Antibody Fv variants against biotin carboxyl carrier protein

The starting design was a 227-residue antibody Fv that sat across strands and loops of the biotin carboxyl carrier protein of acetyl-CoA carboxylase, from the Bacteroidota/Chlorobiota group. All structures and changes in binding reported here were computed, not measured.

Target sequence: MEEKAKKPRFKSITVDETTYKTYTTKKFDERKPWEPDNPFKMVTFIPGTILKIFVKEGQEVKKGDTLLILEAMKMENEILAEINAKVKKIHAKVGDKIPKDYLFIEFE

Starting design: VH: QVQLVQSGAEVKKPGASVKVSCKASGYTFTDYAINWVRQAPGQGLEWMGEIFHVDDNTYYDEKFQGRVTMTRDTSISTAYMELSRLRSDDTAVYYCARTNYLRREGMDYWGQGTTVTVSS VL: DIQMTQSPSFLSASVGDRVTITCRASQSVRSYLAWYQQKPEKAPKRLIYKASTLQSGVPSRFSGSGSGTEFTLTISSLQPEDFATYYCQQYRGTTGTFGQGTKLEIK

Folding the sequences together gives this model.
Amino acid sequence: MEEKAKKPRFKSITVDETTYKTYTTKKFDERKPWEPDNPFKMVTFIPGTILKIFVKEGQEVKKGDTLLILEAMKMENEILAEINAKVKKIHAKVGDKIPKDYLFIEFE
Amino acid sequence: QVQLVQSGAEVKKPGASVKVSCKASGYTFTDYAINWVRQAPGQGLEWMGEIFHVDDNTYYDEKFQGRVTMTRDTSISTAYMELSRLRSDDTAVYYCARTNYLRREGMDYWGQGTTVTVSS
Amino acid sequence: DIQMTQSPSFLSASVGDRVTITCRASQSVRSYLAWYQQKPEKAPKRLIYKASTLQSGVPSRFSGSGSGTEFTLTISSLQPEDFATYYCQQYRGTTGTFGQGTKLEIK
Repeated sequence: MEEKAKKPRFKSITVDETTYKTYTTKKFDERKPWEPDNPFKMVTFIPGTILKIFVKEGQEVKKGDTLLILEAMKMENEILAEINAKVKKIHAKVGDKIPKDYLFIEFE
Repeated sequence: QVQLVQSGAEVKKPGASVKVSCKASGYTFTDYAINWVRQAPGQGLEWMGEIFHVDDNTYYDEKFQGRVTMTRDTSISTAYMELSRLRSDDTAVYYCARTNYLRREGMDYWGQGTTVTVSS
Repeated sequence: DIQMTQSPSFLSASVGDRVTITCRASQSVRSYLAWYQQKPEKAPKRLIYKASTLQSGVPSRFSGSGSGTEFTLTISSLQPEDFATYYCQQYRGTTGTFGQGTKLEIK
């Protein structure tokens, strides 16, 4: 069941693939809370084309290391590691045209 | 002791092709990109392109797009650069150099250079 | 495409001088910039990477600064072995463009 509402007047929320942090009270204990951003699962913020992938599965990365370059809005955008972790899975390859909110790298 | 050793000098006619090799040792070959850079006599350095470790992806300067092919054979730790439809202004020293992708540190080790002369 | 412009193209200086070479990018390269030294008949040697990180074994009289579109290489007290040609190189995206070079000669 998917519903969209005007944001200024309603708090109706469409649940999508994006997980957001949310407030939970005793009154809302039975509701699914906002799931926090999972730093071990990276999703795109914008659609684009993968131009360059700098890492391999099994590789250790440090926060700030470049993972890949995404072309979006005719600009090359570096996607950086947000944590120190080991690359578990890469779900993209060079040349892929990927949508917003696409899971492209998992860490462990 | 990282080392990049290139193939020997070449003399070519206009319209021919040349393929330069770059054999790497002293490191894990598949962890680094290989860049190709040329330098015409008395001129500056000119980046031609690179071949990445992931699926042998290549990136070329637009000046060479359609004439250059960069490949590698990981079983013998060797990279290749082939330039086709040679012209006299392709006369240059051709270098290979490696880049640490993950740390993005530029080209830390260079081959000795390969002189390619294109003359009619 | 990112274009790199070095200035000056030639620089004449004396041993002991402080010299500065400038590199300008046509668009931001953030800190993805390296400086190379090349002597005649030799492959280039990396001096500085990530704009300001000194390569191990390079004398501390060499320094780099800048970010975005403007970068400098400084030699604080020029030595006889420093007479060479110097190149900047950007490596932010899918290209690795060099500046045209600065030849540093003894006065």

Numbering is sequential along each chain, and binder residues are marked VH or VL. VH F52, H53, Y101 and R104 gathered around target F54. Target K52 formed a salt bridge with VH E50 and a hydrogen bond with the backbone of VL G93, while VH Y59 bonded to the backbone of target L51. Further salt bridges joined VH D31 to target K56, VH R103 to target D65, and VL R30 and R92 to target E78.

(1) With VH L102P, the binder was predicted to bind better than the starting design. In CDR-H3, the leucine had rested against target D65, and proline kept that contact while also reaching target V55. Hydrogen bonds appeared from the VH Y101 backbone to target Q59 and from VL Y32 to target T66, although VL R92 lost its salt bridge. The rigid ring may have held the loop in a shape that suited the surface. The change was carried forward.

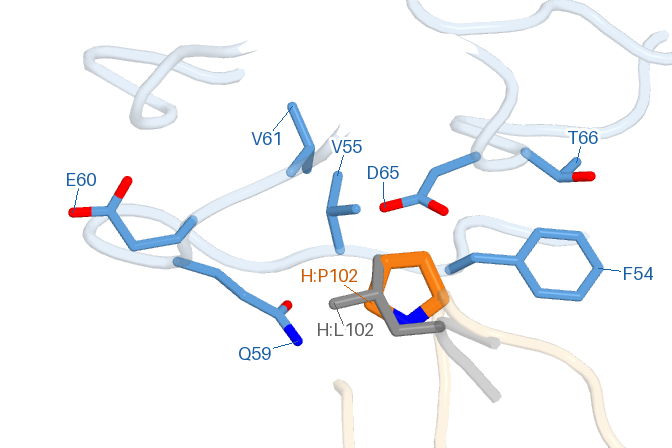
VH L102P near target V55, Q59, D65 and T66, with the old side chain in gray, the new one in orange and target residues in blue. The close-ups each come from a single predicted structure, whose polar contacts are dashed; the description keeps to bonds found in a majority of the models.

(2) VH F52K/Y59F, compared with the best design so far, gave weaker predicted binding. In CDR-H2, lysine traded the ring's contacts with target K52 and F54 for a hydrogen bond to the target I53 backbone. VH F59 still lay against target K52 but had no hydroxyl to bond with the target L51 backbone. That missing bond or the added positive charge near target K52 could have been responsible. Neither change was kept.

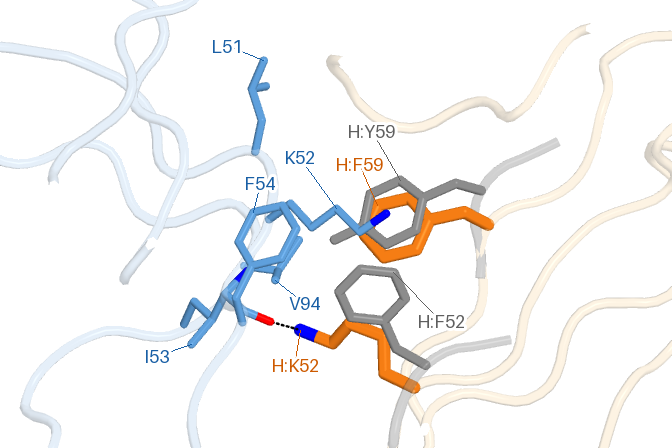
VH F52K/Y59F with target L51, K52, I53, F54 and V94.

(3) Against the best design so far, VL R30K/R92Y won on predicted affinity. The lysine in CDR-L1 preserved the salt bridge to target E78. In CDR-L3, VL R92 had by now only grazed target I69 and E76, whereas tyrosine lay against target E76 and E78 and hydrogen-bonded to the backbone of the former. That closer fit was a plausible source of the gain, but neither change was tested alone. Both were carried forward.

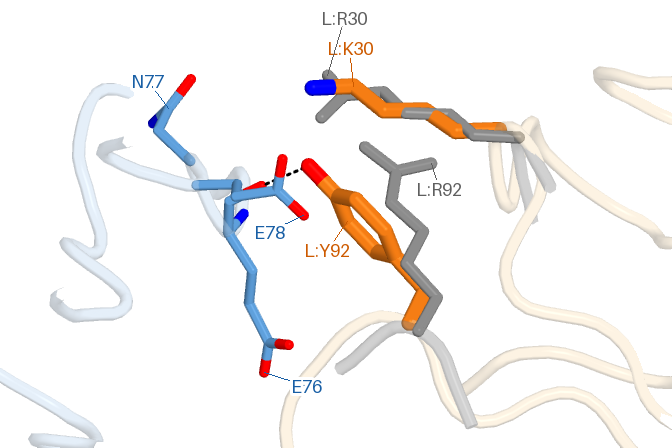
VL R30K/R92Y beside target E76, N77 and E78.

(4) When VH F52I was made, the binder was expected to bind better. The isoleucine gave up the ring's contacts with target K52 and F54 and only brushed target I53. Its CDR-H2 neighbours gained, however: VH H53 met target K56 and hydrogen-bonded to target Q59, and VH V54 exchanged contact with target K56 for target I53. The smaller side chain probably let the loop settle differently. This variant became the best design so far.

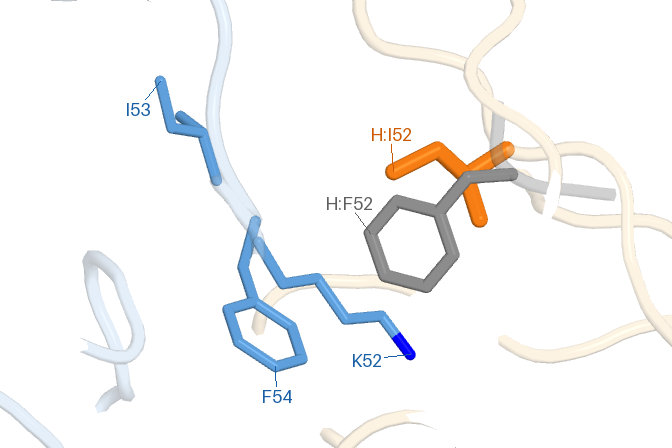
VH F52I with target K52, I53 and F54.

(5) VH H53L, set beside the best design so far, bound more weakly in the prediction. Histidine had touched target K56 and hydrogen-bonded to target Q59 and the target F54 backbone. The leucine side chain could form no such bonds and found no lasting contact, and VH V54 slipped off target I53, F54 and V55. The polar ring appeared to anchor this part of CDR-H2, and it was retained.

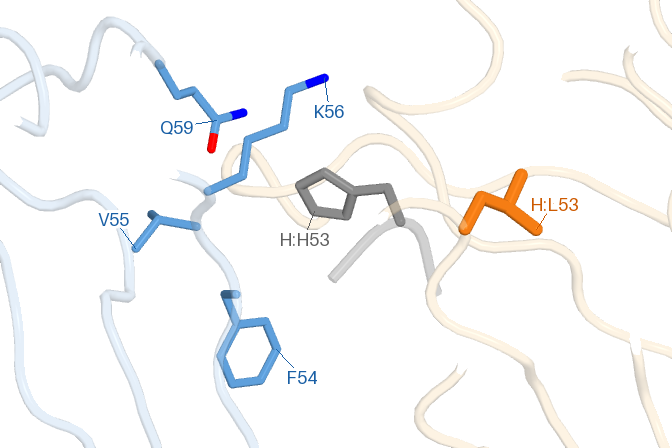
VH H53L with target F54, V55, K56 and Q59.

(6) VH R103I tied with the best design so far on predicted affinity. The CDR-H3 arginine's salt bridge to target D65 gave way to a glancing contact, while VL Y92 gained contact with target E76. The bridge may have contributed little overall, as is common when charged groups must shed water to pair. The change was not adopted.

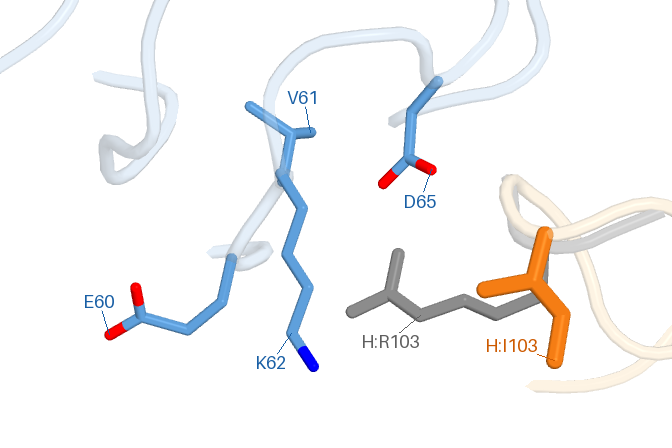
VH R103I near target E60, V61, K62 and D65.

(7) With VH D31T, the binder was predicted to bind about equally well. In CDR-H1, threonine lost the salt bridge to target K56 and made no stable contact of its own. Hydrogen bonds from the VH T30 backbone to target K56 and from VH H53 to the target F54 backbone also disappeared. These interactions seemed dispensable here, but the change was not kept.

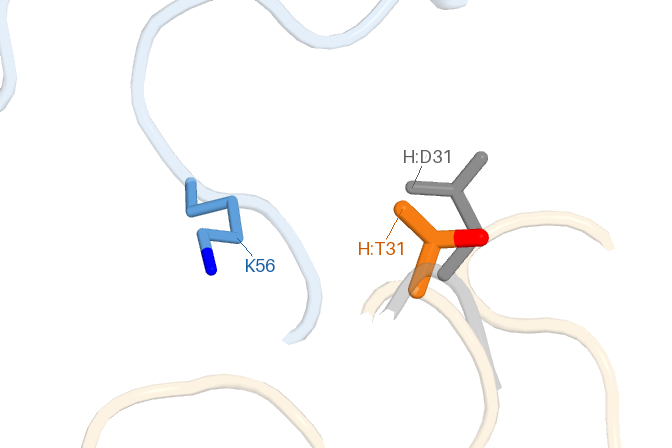
VH D31T beside target K56.

(8) For VH P102G versus the best design so far, predicted binding was far weaker. Glycine lost the proline's contacts with target V55 and D65. The effect extended from CDR-H3 to CDR-H2, where VH H53 lost its hydrogen bonds and VH V54 left target F54. Lost nonpolar surface and added flexibility would fit the order of proline, then leucine, then glycine at this position. Proline stayed.

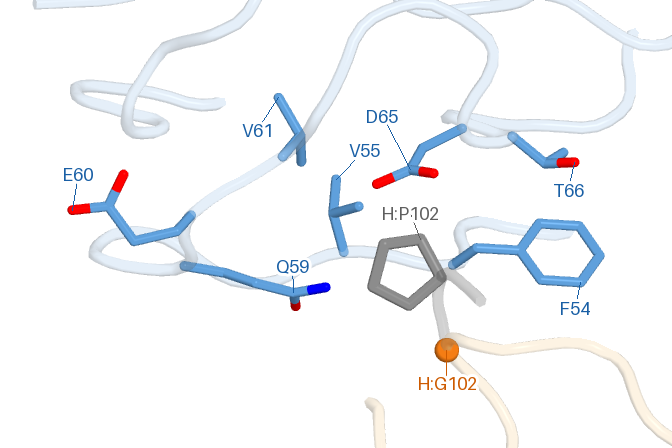
VH P102G with target F54, V55, Q59 and D65.

(9) Against the best design so far, VH Y59D/VL G93R lost heavily on predicted affinity. Both new side chains formed salt bridges, the aspartate with target K52 and the arginine with target E76. In exchange, the tyrosine's bond to the target L51 backbone vanished, and target K52 lost its contact with that ring and its hydrogen bonds with VL G93 and VH Y101. VL Y92 also lost its bond to the target E76 backbone. The new charge pairs apparently could not replace this network, and both changes were dropped.

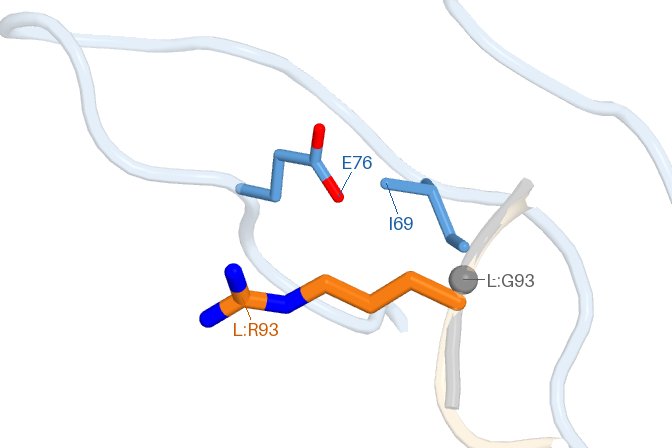
VL G93R near target I69 and E76.

(10) When VH Y59L/R104K was introduced, the binder was expected to bind far worse. Leucine still touched target K52 but could not bond to the target L51 backbone. In CDR-H3, lysine kept the salt bridge that arginine had by then formed with target E78, but it lost contact with target F54 and touched target T66 without a hydrogen bond. Preserving hydrophobicity and charge thus seemed insufficient, though the cost could not be divided between the changes. Neither was retained.

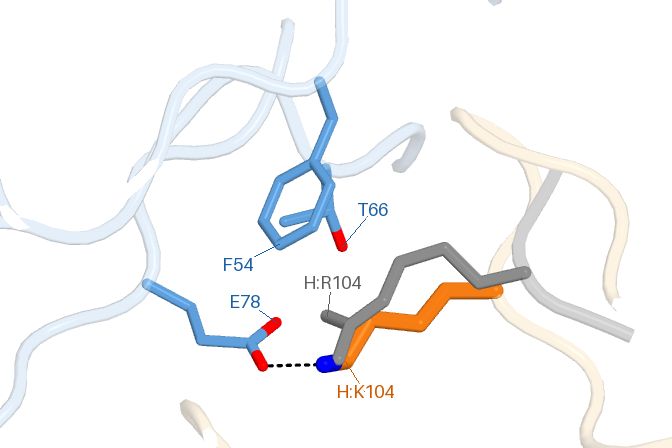
VH R104K with target F54, T66 and E78.

(11) VL G93Y, compared with the best design so far, showed weaker modelled binding. Tyrosine lay against target E76, but the glycine's backbone hydrogen bond to target K52 was lost, as it had been with arginine. A large side chain may have prevented CDR-L3 from presenting its backbone to that lysine. Glycine was kept.

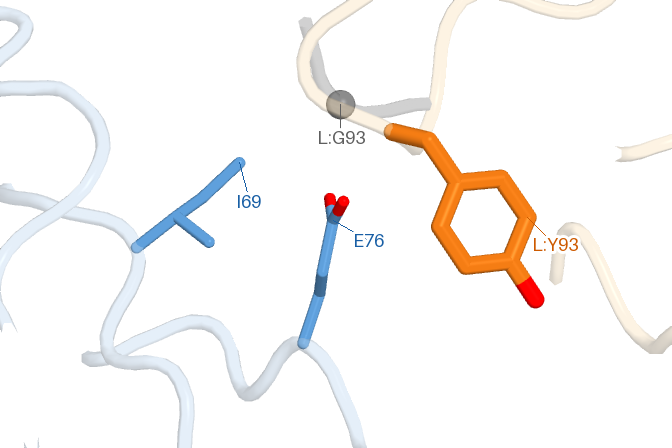
VL G93Y near target I69 and E76.

(12) VH D31Y lost to the best design so far on predicted affinity. The ring rested on target K56 in place of the salt bridge, and the VH T30 backbone no longer bonded to that residue. Threonine had shed the same interactions without a clear penalty, so the bulk of tyrosine was the likelier cause. Aspartate remained.

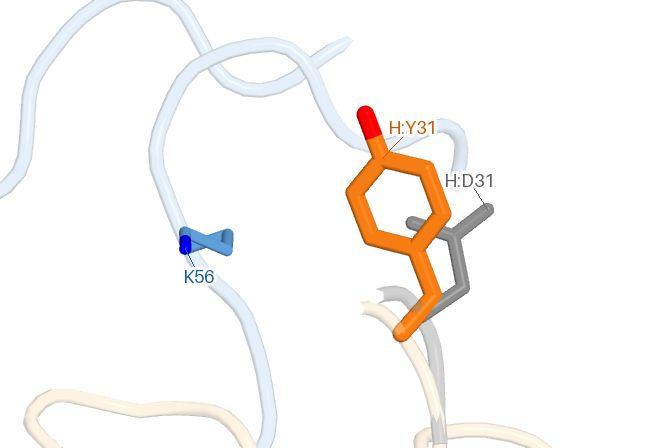
VH D31Y beside target K56.

(13) With VH N57F, the binder was predicted to bind about as well as before. The CDR-H2 asparagine had only skimmed target V94, and phenylalanine made fuller contact with it. The contacts did not explain why this nonpolar pairing brought no benefit. The change was not carried forward.

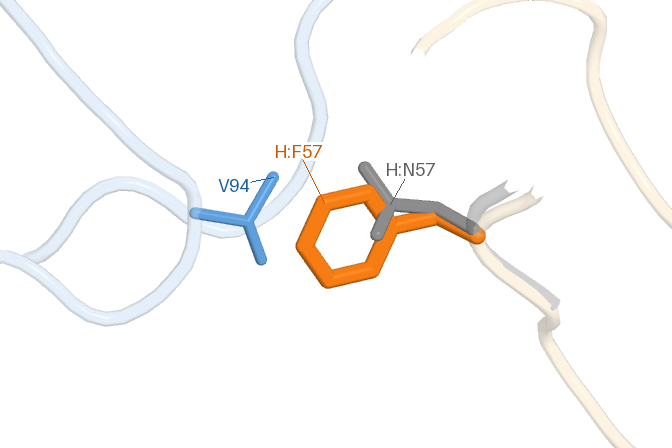
VH N57F beside target V94.

(14) For VH R103L versus the best design so far, computed binding was about the same. Like isoleucine, leucine gave up the salt bridge and scarcely reached target D65, while VL Y92 gained contact with target E76. This supported the inference that the position did not need a charge. Arginine was left in place.

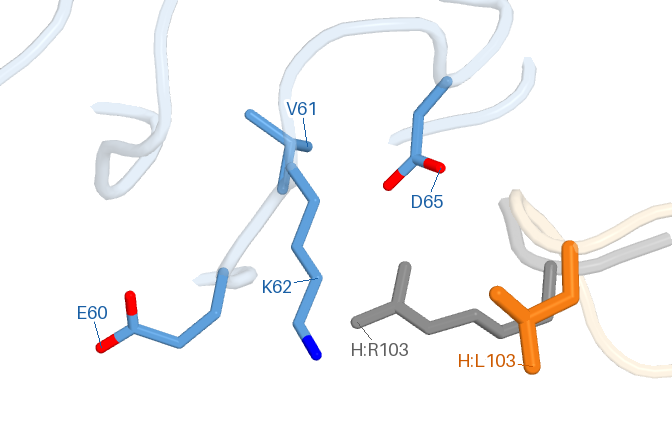
VH R103L near target E60, V61, K62 and D65.

(15) Against the best design so far, VH H53T/Y101N lost by a wide margin on predicted affinity. Threonine, like leucine earlier, kept none of the histidine's contacts. In CDR-H3, VH Y101 had lain against target K52 and F54, hydrogen-bonding to the lysine and, through its backbone, to target Q59. Asparagine retained only the contact with target F54. Both loops probably suffered, although the asparagine was never tested alone. The pair was discarded.

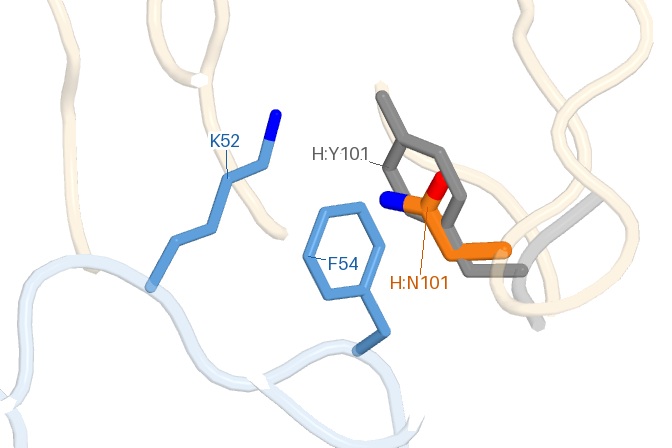
VH Y101N with target K52 and F54.

(16) When VL K30S was made, the binder was expected to bind about equally well. The short serine in CDR-L1 hardly reached target E78, so the salt bridge was lost, while VL Y92 gained contact with target E76. Target E78 still had VH R104 and VL Y32 as partners, which may have made the lysine redundant. The change was not adopted.

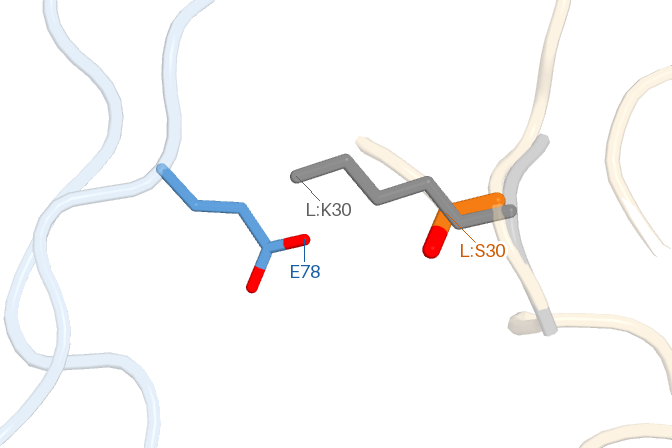
VL K30S beside target E78.

The best design overall was variant 4, which carried VH F52I/L102P and VL R30K/R92Y. It was predicted to bind far better than the starting design, and its interface was modelled with confidence.

Final design: VH: QVQLVQSGAEVKKPGASVKVSCKASGYTFTDYAINWVRQAPGQGLEWMGEIIHVDDNTYYDEKFQGRVTMTRDTSISTAYMELSRLRSDDTAVYYCARTNYPRREGMDYWGQGTTVTVSS VL: DIQMTQSPSFLSASVGDRVTITCRASQSVKSYLAWYQQKPEKAPKRLIYKASTLQSGVPSRFSGSGSGTEFTLTISSLQPEDFATYYCQQYYGTTGTFGQGTKLEIK

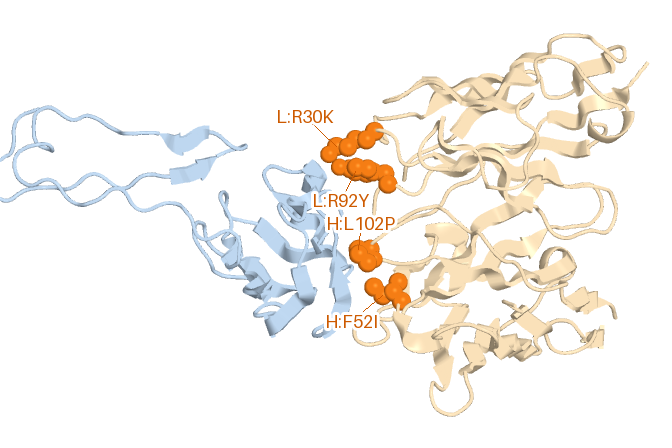
The final complex, with the target in pale blue, the binder in pale orange and side chains that differ from the start as orange spheres.

Taken together, the predictions favored a close, hydrogen-bonded fit along target L51 to Q59. Single changes supported proline at VH 102, isoleucine over phenylalanine at VH 52, a hydrogen-bonding histidine at VH 53 and glycine at VL 93. Paired changes pointed, less directly, to tyrosines at VH 59, VH 101 and VL 92, which can combine ring contact with hydrogen bonding, and to arginine at VH 104, spanning target F54, T66 and E78.

The salt bridges from VH 31, VH 103 and VL 30 could each be removed with little predicted effect, and a larger nonpolar group at VH 57 added nothing evident. The predictions disfavored glycine at VH 102, leucine at VH 53, bulky rings at VH 31 or VL 93, and trading the hydrogen bonds around target L51 and K52 for new charge pairs.